# Minibinder mutations against 2-oxo-4-hydroxy-4-carboxy-5-ureidoimidazoline decarboxylase

A helical leucine, flanked by a proline and an isoleucine, marked the binding site on this decarboxylase from Clupeocephala. Both interface helices of the 68-residue starting minibinder reached it. All structures were modeled, and the effects on binding are estimates that have not been tested experimentally.

Target sequence: MDISTVNSLSYEDFVDTFGNVVERSPLIVAAIWPYRPFANLSDLEARISELIDSLPESGKEGILRCHPDLAGRDLQRGTLTRESQEEQSQAGMASLNPEETTRMYRLNTEYKRRFGFPFIICAKMNNKAAILRQLTERSGNSQTKERAHAIDEVKKICNLRLRNVVLPDIQNKL

Starting binder: MSEELKYKKEMLEIFKKNLIEEYKEALEDIKKYPDDETYKDNLQLVGAQLEIFRIMEKRVEEKEKKEQ

That leucine, target L27, lay between an aromatic patch (Y11, W33, P34, Y35) facing binder helix 1 and a group of arginines (R24, R65, R73, R77) facing helix 2. Every mutation was in the binder. Each variant was built on and compared with the working design, the best obtained up to that point.

## Y7I+F15D+I52L

Binder Y7 lay against target Y11, W33 and P34 and hydrogen-bonded to the A30 backbone. F15 covered target P26, L27 and A30, while I52 met target G62 and I63. With these mutations, predicted binding came out much weaker than for the starting design.

I7 reached only target P34, D15 hydrogen-bonded to target Y11 while touching L27, and L52 added target G59. Binder M11 lost target L27, A30 and A31. Removing aromatic rings and placing a charge on a nonpolar surface probably contributed, although the effects could not be separated.

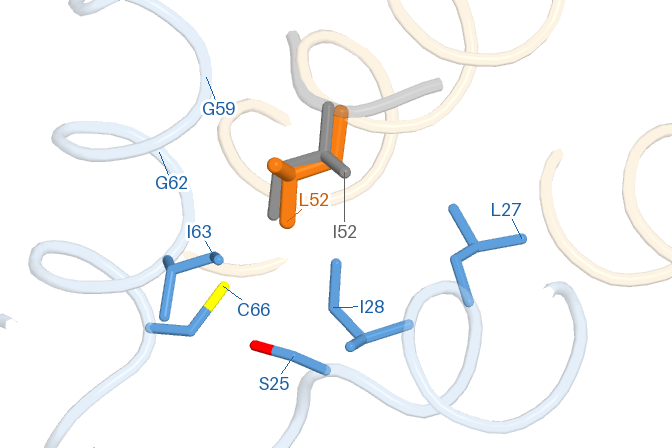
I52L near target G59, G62 and I63, with the old side chain in gray, the new one in orange and target residues in blue. The close-ups each come from a single predicted structure, whose polar contacts are dashed; the text goes by what most predictions agree on, which may be fewer bonds.

## E4K+M11E+E51S

Binder E4 hydrogen-bonded to target Y35, M11 nestled among target Y11, L27, A30 and A31, and E51 formed a salt bridge with target R65. One would expect this variant to bind far more weakly than the working design.

No reliable bound arrangement emerged. Burying a carboxylate at position 11 was a plausible cause, though not an isolated one.

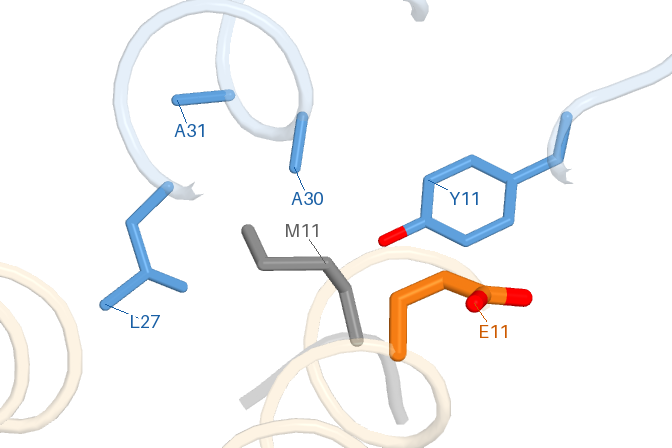
M11E with target Y11, L27, A30 and A31.

## Y7T

This mutation replaced only the binder tyrosine spanning target Y11, W33 and P34. Predicted affinity fell sharply.

T7 still touched target W33 and P34 but lost Y11 and the A30 hydrogen bond. Binder E4 also lost target Y35, and binder M11 lost L27. Threonine was apparently too small to fill the patch and keep helix 1 seated.

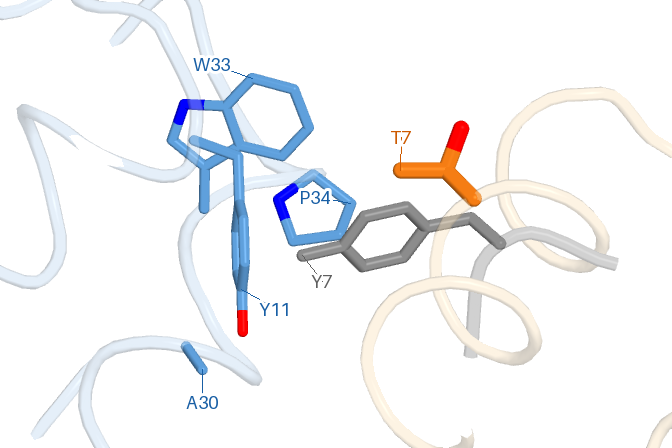
Y7T with target Y11, A30, W33 and P34.

## L45D+E51Y+R59F

Binder L45 rested on target R24 and C66, E51 paired with target R65, and R59 hydrogen-bonded to target S54. Binding with these mutations was predicted to be much poorer.

The complex could not be modeled confidently. Changing nonpolar packing and polar pairing along helix 2 at once left the cause unresolved.

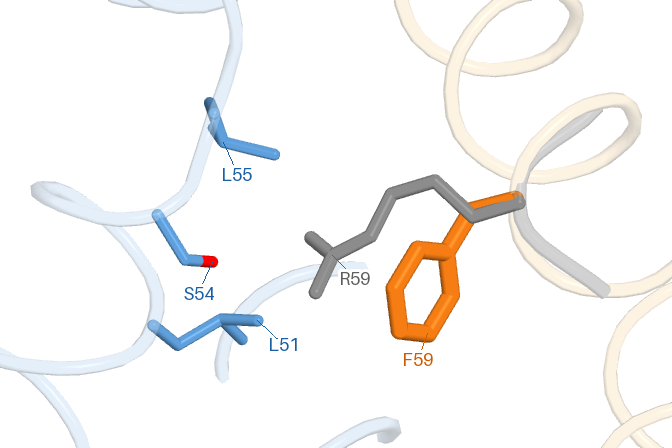
R59F near target L51, S54 and L55, with the variant overlaid on the earlier design's pose.

## D41W

Binder D41 formed a salt bridge with target R73. With D41W, computed binding came out far weaker.

The variant had no dependable pose. Tryptophan removed the charge complementing the arginine and added considerable bulk, and either could have been responsible.

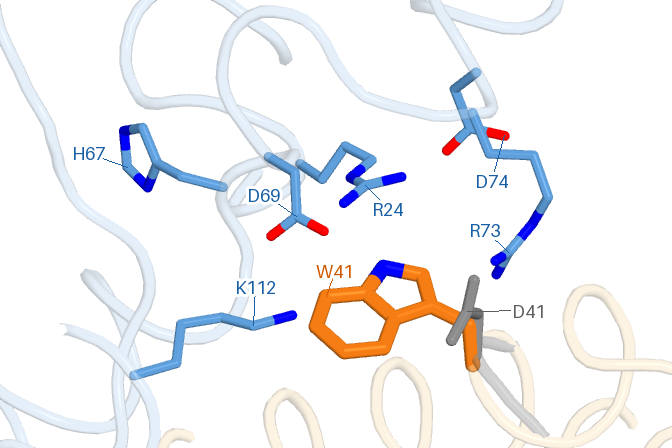
D41W near target R24, D69, R73 and D74, with the variant overlaid on the earlier design's pose.

## E4V

Binder E4 both leaned on target Y35 and hydrogen-bonded to it. One would expect the E4V variant to bind more tightly, and it became the working design.

V4 contacted target P34 as well as Y35, and binder K8 now also lay against Y35. A compact nonpolar side chain seemed to suit these rings better than a carboxylate did.

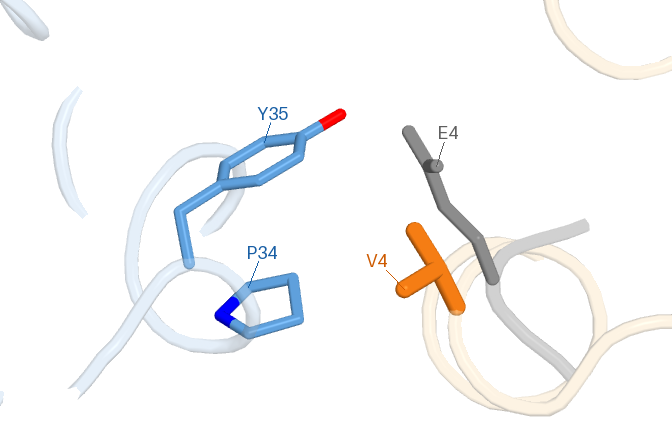
E4V with target P34 and Y35.

## Q44G

Binder Q44, in helix 2, had no persistent contact with the target. Predicted affinity fell with Q44G.

G44 made no steady contact either, and binder K8 lost its packing against target Y35. Glycine's low helix propensity may have loosened the scaffold.

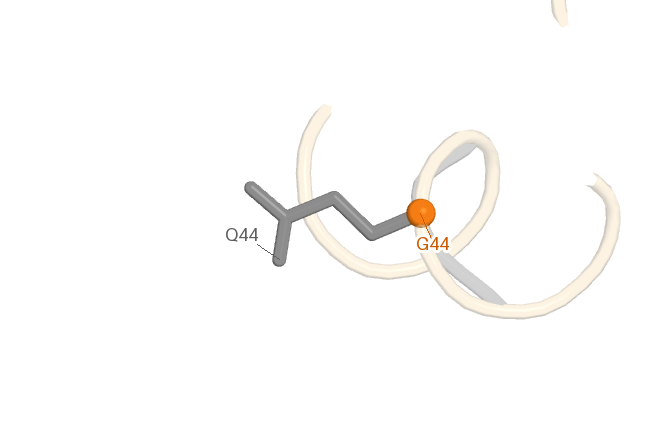
Q44G, with no target residue close enough to be drawn.

## K9F+Q49K+R59H

Binder K9 had no steady target partner, Q49 hydrogen-bonded to the backbone of target R24, and R59 to target S54. Binding was predicted to be much poorer with this combination.

K49 merely rested against target R24, neither F9 nor H59 engaged the target consistently, and binder L12 lost target L27. The lost hydrogen bonds were candidate causes, but this variant could not distinguish between them.

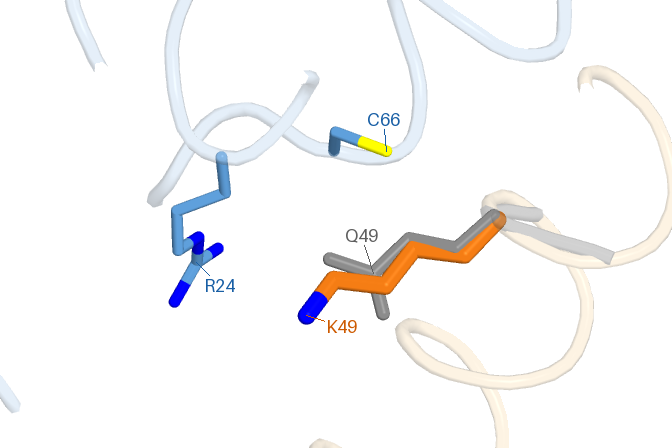
Q49K with target R24 and C66.

## A48D

Binder A48 sat against target G62 and R65. With A48D, modeled binding came out much weaker.

D48 gained a salt bridge with target R65 but lost G62. Farther away, binder V4 lost target P34, and Y7 lost target Y11 and its A30 hydrogen bond. The larger, charged side chain probably shifted the whole binder, at a cost the salt bridge did not repay.

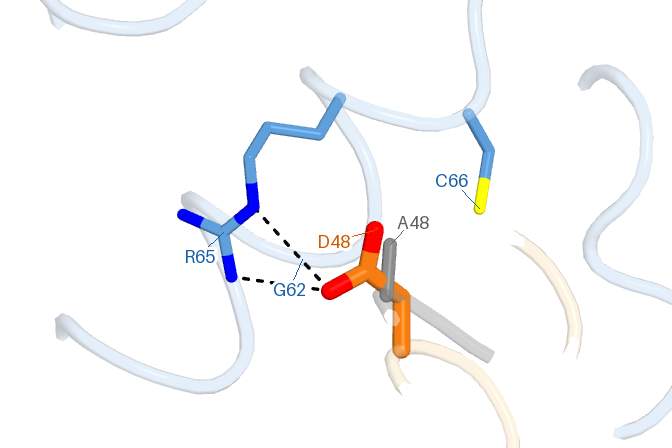
A48D with target G62, R65 and C66.

## R59V

Binder R59 donated a hydrogen bond to target S54. One would expect R59V to bind more weakly than the working design.

V59 only grazed target P56. Binder I55 gained target G59, but A48 lost target G62 and M56 lost target L51. Valine appeared to lack the reach and polar tip needed to engage the serine.

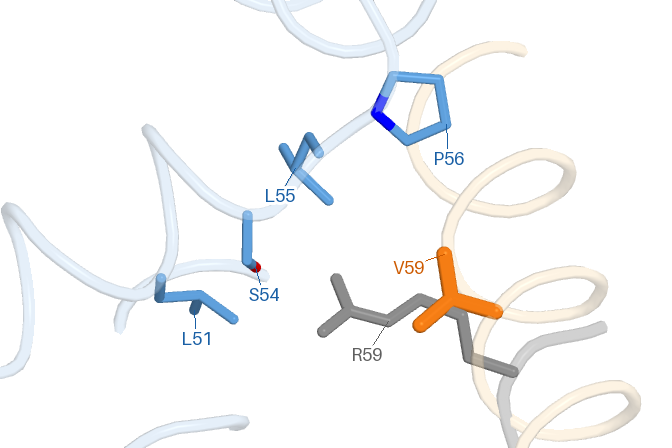
R59V with target L51, S54, L55 and P56.

## E37W+E51Y+M56L

Binder E37 lay against target R73, E51 had started out paired with target R65, and M56 touched target L27, L51 and L55. Predicted affinity dropped steeply for this variant.

No trustworthy pose was obtained. Losing acidic groups near the arginines or branching the side chain at position 56 might have mattered, but neither was tested alone.

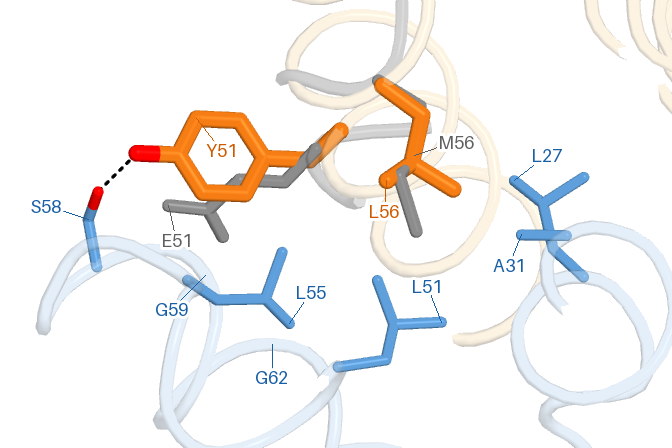
M56L and E51Y with target L27, L51, L55, S58 and G62.

## L12Y+A48E+I55P

Binder L12 touched target L27, A48 met target G62 and R65, and I55 rested on target P56. Binding was expected to be far poorer after these mutations.

The model gave no settled arrangement. Proline could have disrupted helix 2, and glutamate placed a larger acidic residue where aspartate had already fared badly.

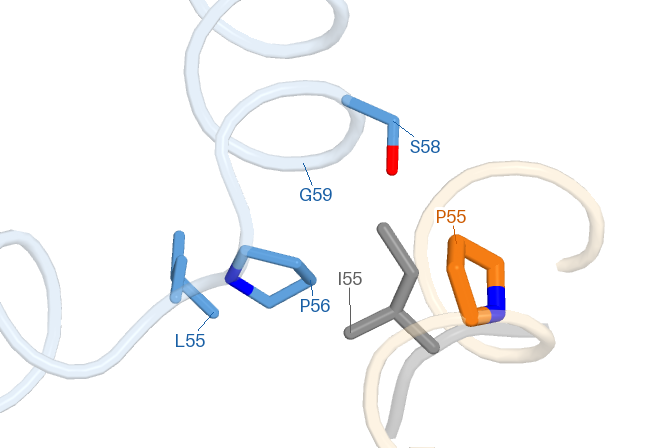
I55P with target L55, P56, S58 and G59.

## Y7W+Q49D+I52M

Binder Y7 occupied the target's aromatic patch, Q49 bonded to the backbone of target R24, and I52 covered target G62 and I63. With these mutations, predicted binding came out much weaker.

The binder could not be placed with confidence. Tryptophan may have been too large for the patch, and aspartate could not donate a hydrogen bond as glutamine could, but individual effects remained unknown.

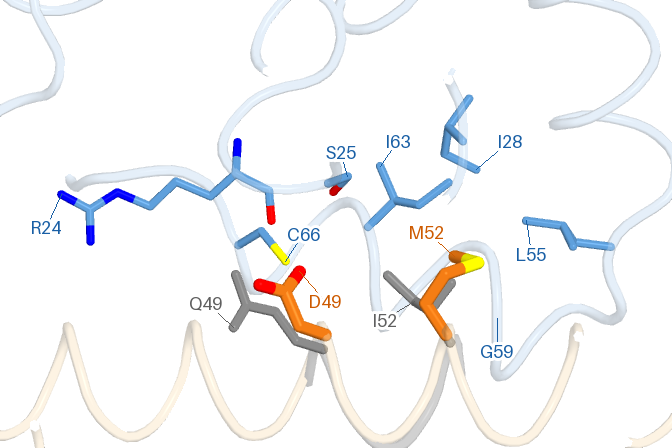
I52M and Q49D with target R24, I28, G59, I63 and C66.

## Y7F+T38V+F53L

Binder Y7 contacted target Y11, W33, P34 and the A30 backbone. T38 hydrogen-bonded to target R77, and F53 leaned on target L27. One would expect this variant to bind more tightly, and all its mutations joined E4V in the working design.

F7 kept the ring contacts without the hydrogen bond, V38 lay against target R77, and L53 retained target L27. Binder M56 gained target I28 and R59 engaged target S54 more fully, while L12 lost target L27 and A48 lost target G62. No single mutation could be credited, but the six-membered ring at position 7 seemed more important than its hydroxyl.

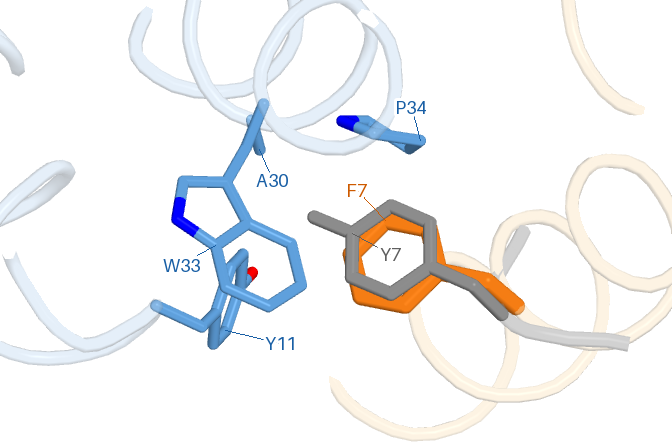
Y7F with target Y11, A30, W33 and P34.

## D36E+Q49N+M56R

Binder D36, in a loop, formed a salt bridge with target R77. Q49 bonded to the backbone of target R24, and M56 sat among target L27, I28 and A31. Computed affinity fell markedly.

No convincing pose was found. Placing arginine in a nonpolar recess was the likeliest liability, although the other mutations may have contributed.

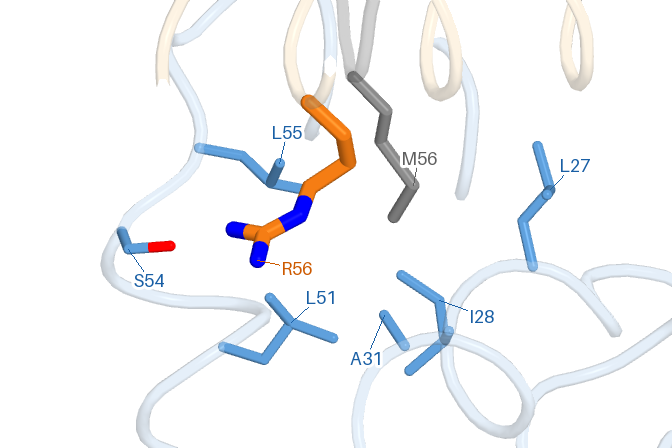
M56R with target L27, I28, A31 and L51.

## Q49K

Here the binder glutamine bonded to the backbone of target R24 was changed alone. Binding was predicted to be comparable, and the working design was retained.

K49 lay against target R24 without the hydrogen bond, and binder L12 regained target L27. Packing apparently sufficed in this background, suggesting that the earlier K9F+Q49K+R59H result owed more to its other mutations.

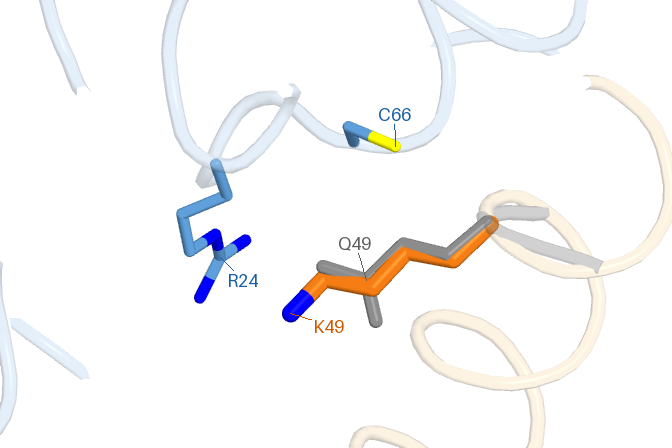
Q49K with target R24 and C66.

## E51M

By this stage, binder E51 only brushed target S58 and R65. With E51M, predicted binding came out about equal, and the mutation was not carried forward.

M51 rested on target R65 and binder I52 gained target L27, while R59 lost target L55. The glutamate's charge appeared to contribute little in this design.

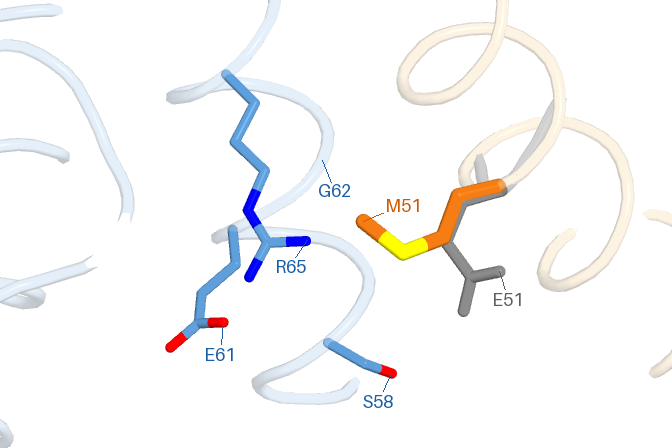
E51M with target S58, E61, G62 and R65.

## Final design and preferences of the target

The best design carried E4V+Y7F+T38V+F53L. It had a confidently modeled interface and was predicted to bind far better than the starting design.

Final binder: MSEVLKFKKEMLEIFKKNLIEEYKEALEDIKKYPDDEVYKDNLQLVGAQLEILRIMEKRVEEKEKKEQ

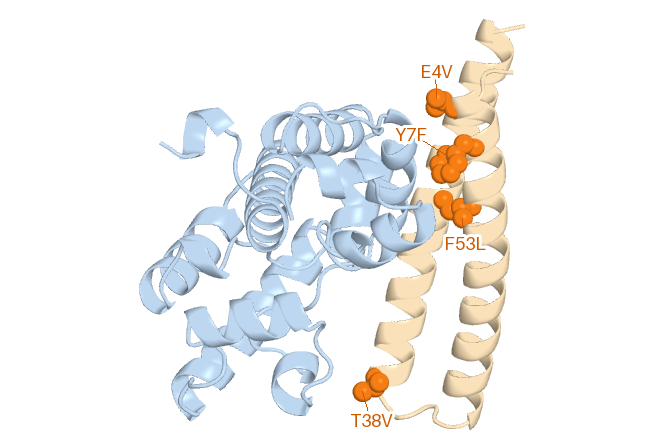
The final complex, with the target in pale blue, the binder in pale orange and side chains differing from the start as orange spheres.

The predictions favored a nonpolar core in which binder M11, F15, L53 and M56 surrounded target L27. On the aromatic patch, they favored valine at binder position 4 and a phenylalanine-sized ring at position 7. Along helix 2, they favored a small residue at 48, with L45 and I52 covering target C66, G62 and I63. Polar contacts belonged at the edges, notably binder D41 with target R73 and R59 with target S54, while D36 and V38 met target R77. Positions 49 and 51 tolerated lysine and methionine, respectively.

The predictions disfavored shrinking position 7 or 59, tryptophan at 41, an acid at 48, and glycine at 44 despite its lack of target contact. Charges in the nonpolar core and proline in helix 2 also appeared unfavorable, although that evidence came only from combined mutations.